# Mutating a minibinder against a bacterial glutaredoxin

The target is a glutaredoxin from Gammaproteobacteria. Its site is an exposed β-strand with the helices and loops around it.

Target sequence: MKIYLYHHCPFCIKVRLIADLSKLDYEIVFLANDDEKAHIDRIGSKQVPFLEKNDGTFIKESNDICQYISELQNYPIANSSIDENIKNLTAEMLQHFRRVVYPRIPHHPKNECDFPTQSAKDYFIKKKSAYIGDMDTLLKNPPYDSIQAINKIMAKIDPYIKTPFINGEKFSWDDINIFPLFFIATMAKDLIDIPGNITKYIKSIENQTNIELY

Starting binder, 69 residues: LRYRYEFASAEALVAYLRRFERREERRPPPPSDSFTFVLNNDDLDEDQRDFLADFFGRRDPRYRFEIAT

The binder's first strand pairs with the target's through backbone hydrogen bonds to I28 and F30, while its first helix lies against target E112, C113 and P116. All structures and outcomes here come from computation, not experiment. Each step mutates the parent, the best design so far.

## Step 1: Y to L at position 16

Q: What does Y to L at position 16 do in the binder's first helix?

A: It is predicted to be deleterious, and the parent stays. Tyrosine rests against target E112, C113 and P116. The smaller leucine misses P116, which may explain the loss in this parent.

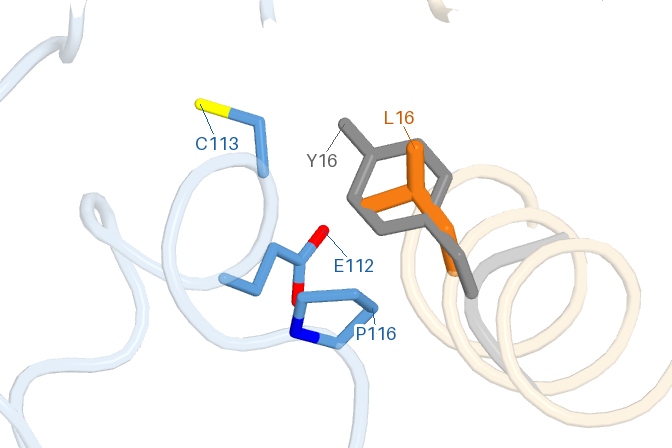
Y to L at position 16, with the old side chain gray, the new one orange and target E112, C113 and P116 blue. Throughout, dashed lines are the polar contacts of just the one model drawn; the text counts only contacts that most of the models share.

## Step 2: L to M at position 1

Q: How does L to M at position 1, the tip of the first strand, fare?

A: It ranks better and becomes the parent. Methionine keeps leucine's contacts with target I28 and N210 and adds Y26. Its longer, flexible chain probably reaches surface that branched leucine cannot.

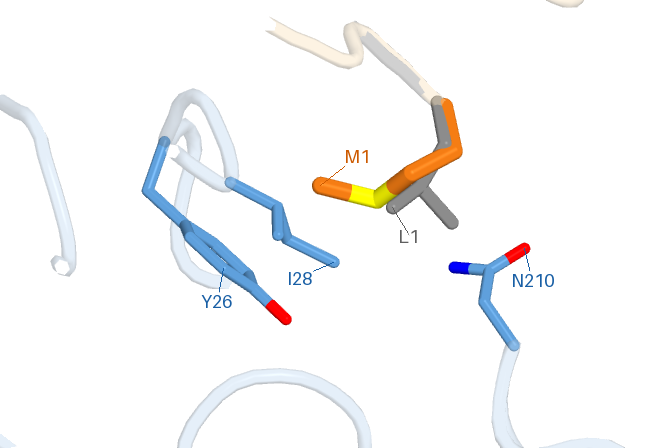
L to M at position 1, beside target Y26, I28 and N210.

## Step 3: R to P at position 2, F to L at position 7

Q: What if the strand takes R to P at position 2 and F to L at position 7?

A: The pair scores far below the parent and is dropped. Proline loses the salt bridge to target D25, though a backbone hydrogen bond to I28 survives. Leucine still meets target P116. The lost charge and proline's poor fit in strands are plausible causes, but neither mutation is tested alone.

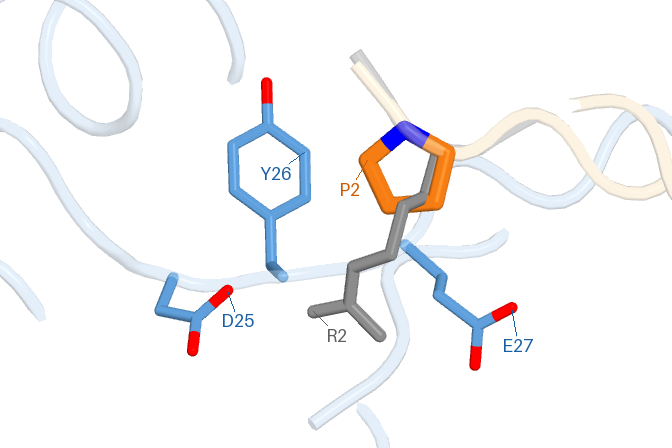
R to P at position 2, with target D25, Y26 and E27.

## Step 4: Y to K at position 5

Q: What follows from Y to K at position 5, in mid-strand?

A: It is predicted to impair binding, so tyrosine stays. Lysine still touches target F30 and C113 and adds hydrogen bonds to their backbones. Binder R2 gains a salt bridge to target E27, while binder F7 leaves target P116. The polar gains apparently cannot replace an aromatic ring on this nonpolar patch.

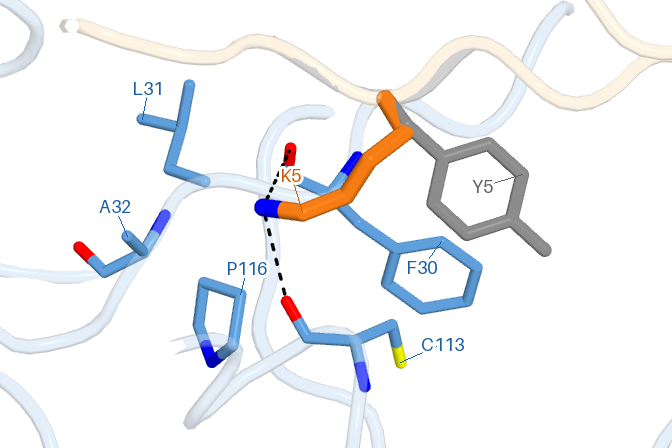
Y to K at position 5, near target F30, C113 and P116.

## Step 5: R to I at position 19, N to R at position 40

Q: How do R to I at position 19 and N to R at position 40 fare together?

A: They are predicted to improve binding, and both carry forward. In the first helix, isoleucine lies against target E112 as arginine does. In the binder's loop, asparagine only grazes target D35, whereas the longer, positive R40 forms a salt bridge with it and contacts target A38. That suggests a source for the gain, though this step cannot separate the mutations.

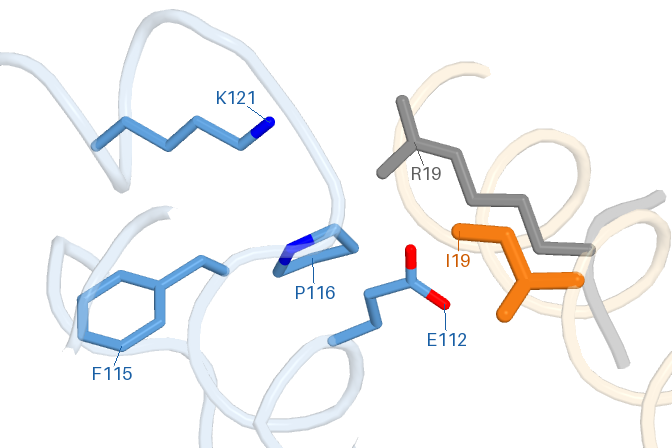
R to I at position 19, with target E112, F115, P116 and K121.

## Step 6: F to A at position 51

Q: What does F to A at position 51 do in the second helix?

A: It ranks worse and is discarded. Neither residue keeps a lasting contact with the target, so the interface offers no explanation. The ring may support the binder's own fold.

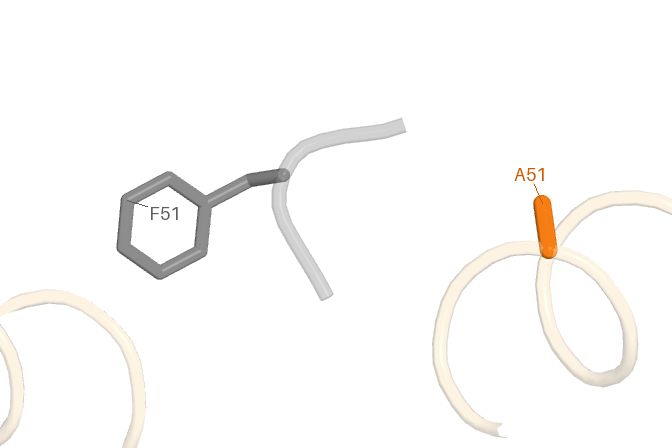
F to A at position 51, with the old binder overlaid on the new pose and no target residue near enough to draw.

## Step 7: M to L at position 1

Q: What happens with M to L at position 1 in the current parent?

A: The reversal is predicted to bind worse, and methionine remains. Leucine holds target I28 and N210 but gives up Y26, reinforcing the inference from step 2 that reach matters here.

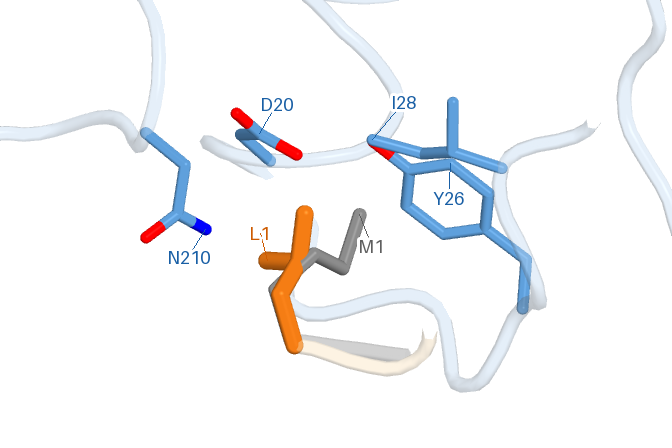
M to L at position 1, among target D20, Y26, I28 and N210.

## Step 8: R to H at position 40

Q: How does the loop respond to R to H at position 40?

A: The design ranks far worse, so arginine stays. Histidine, shorter and mostly uncharged, loses the salt bridge to target D35 and the contact with A38, and merely brushes R42. This isolated mutation supports a major role for binder R40 in step 5.

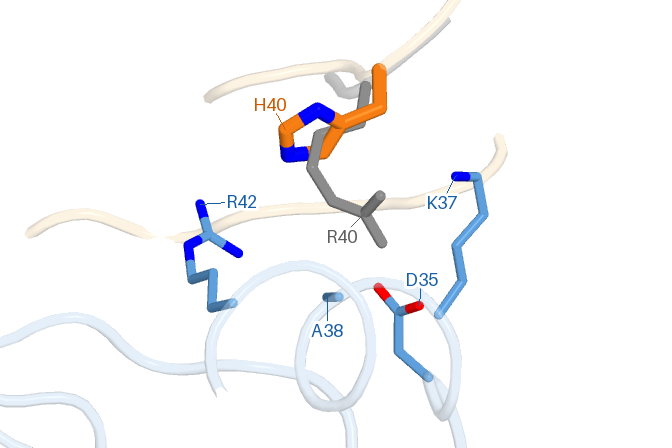
R to H at position 40, facing target D35, K37, A38 and R42.

## Step 9: E to R at position 6, A to I at position 12

Q: What comes of E to R at position 6 with A to I at position 12?

A: The pair is predicted to be strongly deleterious and is dropped. The variant cannot be placed reliably on the target, so its contacts are unknown. In the parent's strand, E6 forms a salt bridge with target R42, which arginine would probably repel. Isoleucine also adds bulk to the first helix near target P116 and T117. Either could be responsible.

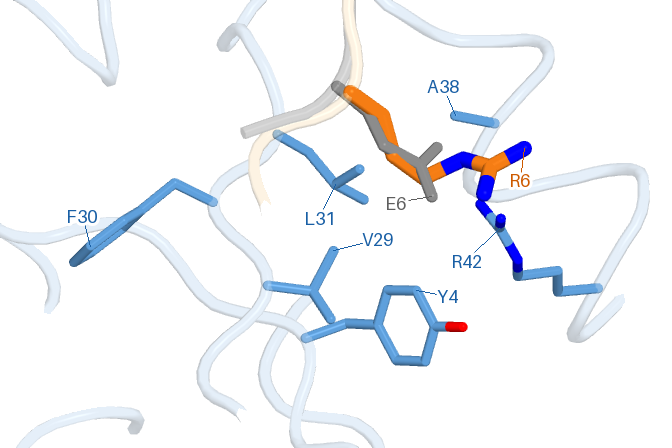
E to R at position 6, overlaid on the parent's pose, with target V29, F30, L31 and R42.

## Step 10: I to K at position 19

Q: What is the effect of I to K at position 19?

A: It is predicted to be neutral, and the parent keeps isoleucine. Lysine also rests on target E112 and adds a hydrogen bond to the P116 backbone, without evident benefit. This position seems to accept either chemistry.

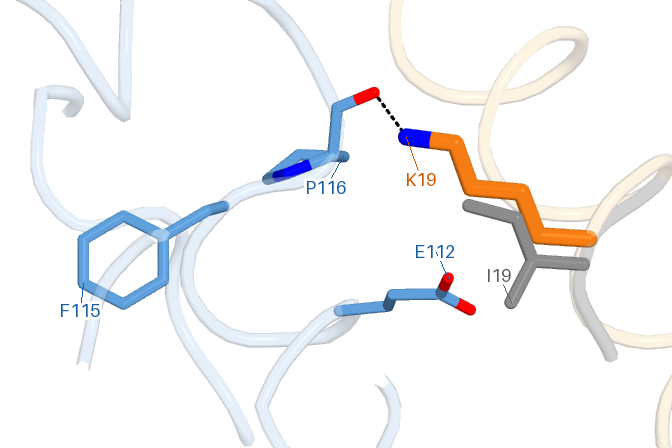
I to K at position 19, beside target E112, F115 and P116.

## Step 11: A to L at position 12, R to H at position 40

Q: What if A to L at position 12 accompanies R to H at position 40?

A: The design scores far below the parent, and neither is kept. Leucine settles against target T117, but histidine has no stable partner. Binder I19 and R27 gain contacts, while binder Y5 loses target C113 and binder F7 loses target P116. Given step 8, removing arginine could be enough to explain the drop.

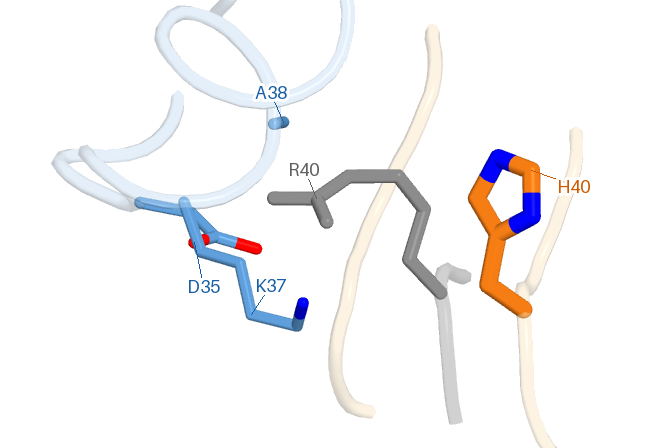
R to H at position 40, with target D35, K37 and A38.

## Step 12: R to M at position 4, A to S at position 12

Q: How do R to M at position 4 and A to S at position 12 compare with the parent?

A: They rank worse and are set aside. Methionine removes a positive charge near target K2 while preserving the strand pairing and contacts with target E27 and V29. Serine, like alanine, hardly reaches the target. These contacts do not explain the loss.

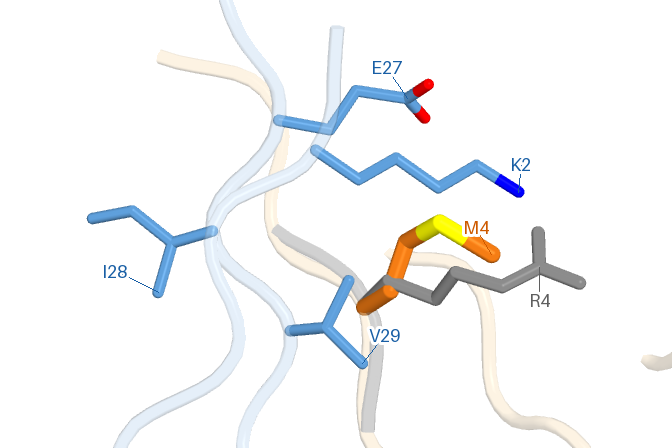
R to M at position 4, across from target K2, E27, I28 and V29.

## Step 13: R to F at position 2, I to V at position 19

Q: What results from R to F at position 2 plus I to V at position 19?

A: The pair is predicted to impair binding, and the parent stands. Phenylalanine loses the salt bridge to target D25, while valine still touches target E112. Binder R40 gains a salt bridge to target D41 but nears the positive K37 and R42. As in step 3, losing D25 is a likely but unisolated cause.

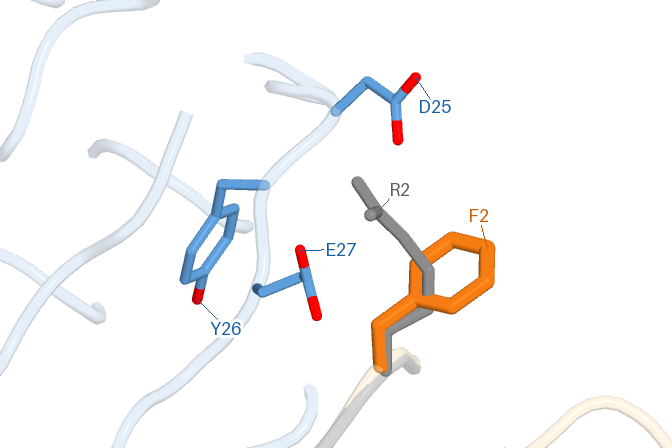
R to F at position 2, near target D25, Y26 and E27.

## Step 14: F to Q at position 7

Q: What does F to Q at position 7 do?

A: It scores below the parent and is not kept. The ring lies on target P116, whereas polar glutamine only skims P116 and A32. Binder Y16 and I19 take up P116, but binder Y5 loses target C113 and Y16 loses target E112. This rearrangement may be the cost.

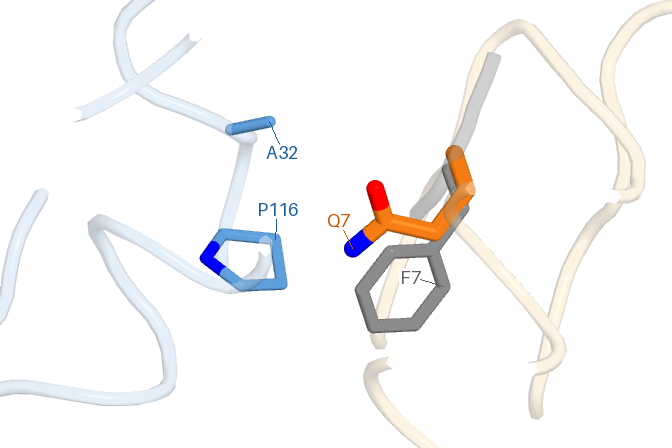
F to Q at position 7, with target A32 and P116.

## Step 15: Y to F at position 16, R to N at position 40

Q: Where does Y to F at position 16 with R to N at position 40 rank?

A: It ranks far worse, leaving the parent unchanged. Phenylalanine preserves the contacts with target E112 and C113, but asparagine lets go of target D35 and A38. Step 8 makes the lost arginine the likelier cause.

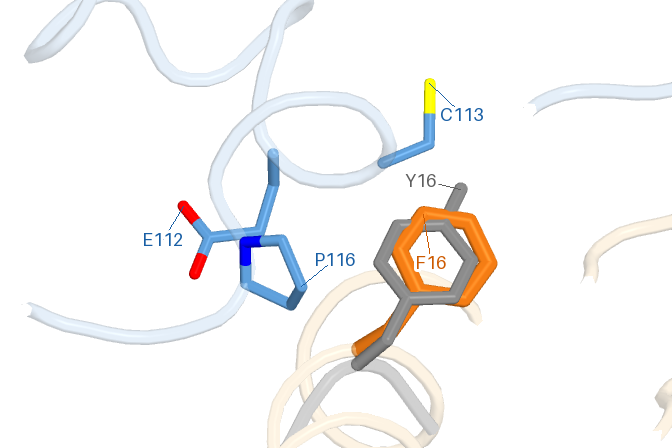
Y to F at position 16, against target E112, C113 and P116.

## Step 16: F to A at position 7, Y to L at position 16, E to R at position 25

Q: What comes of combining F to A at position 7, Y to L at position 16 and E to R at position 25?

A: The combination is predicted to be beneficial and becomes the parent. Alanine gives up target P116, while leucine trades target E112 for P116 and keeps C113. Binder A15 and E11 now reach target P116 and T117 respectively, although binder E6 nears the like-charged target D35. Position 25, in the first helix, has no lasting target contact before or after.

Leucine alone ranks worse in step 1, so context matters. Shrinking both aromatic residues may let the helix settle differently, but no single mutation can take the credit.

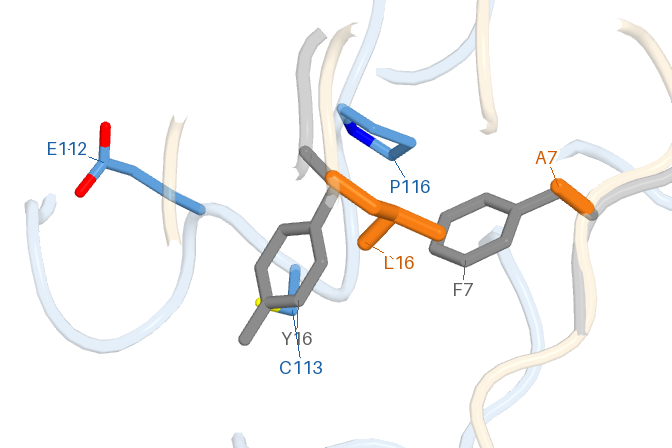
Y to L at position 16 and F to A at position 7, with target E112, C113 and P116.

## Step 17: E to D at position 6

Q: How does E to D at position 6 fare?

A: It is predicted to bind worse, so glutamate stays. Aspartate retains the salt bridge to target R42, the backbone bond to F30 and the contact with L31, but loses V29. Glutamate's extra methylene probably supplies useful packing.

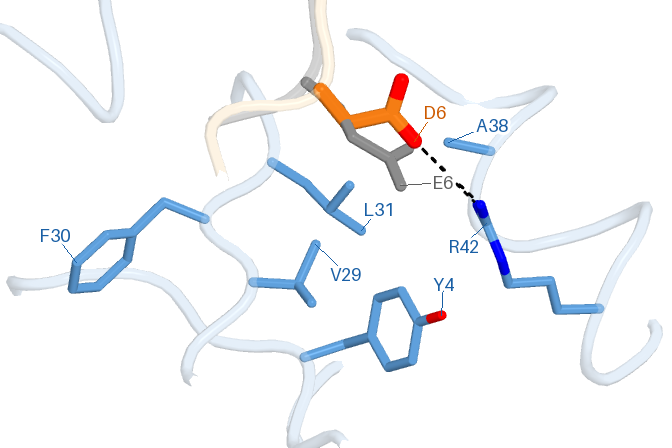
E to D at position 6, beside target V29, F30, L31 and R42.

## The resulting design

The best design comes from step 16 and ranks far better than the start. It carries M1, A7, L16, I19, R25 and R40.

Final sequence: MRYRYEAASAEALVALLRIFERRERRRPPPPSDSFTFVLRNDDLDEDQRDFLADFFGRRDPRYRFEIAT

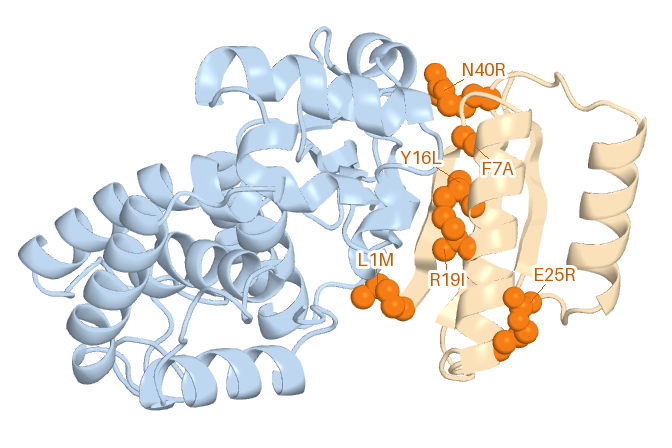
The final complex, with the target pale blue, the binder pale orange and side chains that differ from the start as orange spheres.

## What this target wants from a binder

The predictions favor a binder strand paired with target I28 and F30. Along it, they prefer methionine at position 1 to reach target Y26, tyrosine at 5 against target F30 and C113, and glutamate at 6 to span target V29 and R42. Arginines at 2 and 4 suit the acidic target D25 and E27, though that evidence comes from paired mutations.

The clearest preference is arginine at loop position 40, which meets target D35 and D41 in the final model. The first helix covers target C113 and P116 with nonpolar A15, L16 and I19, while its R22 and R23 form salt bridges with target E112. Position 19 also tolerates lysine, and alanine at 7 with leucine at 16 is favored as a set with R25.

The predictions argue against histidine or asparagine at 40, lysine at 5, aspartate at 6 and glutamine at 7, and less certainly against proline at 2 and arginine at 6. They also favor keeping binder F51, although it lies away from the target.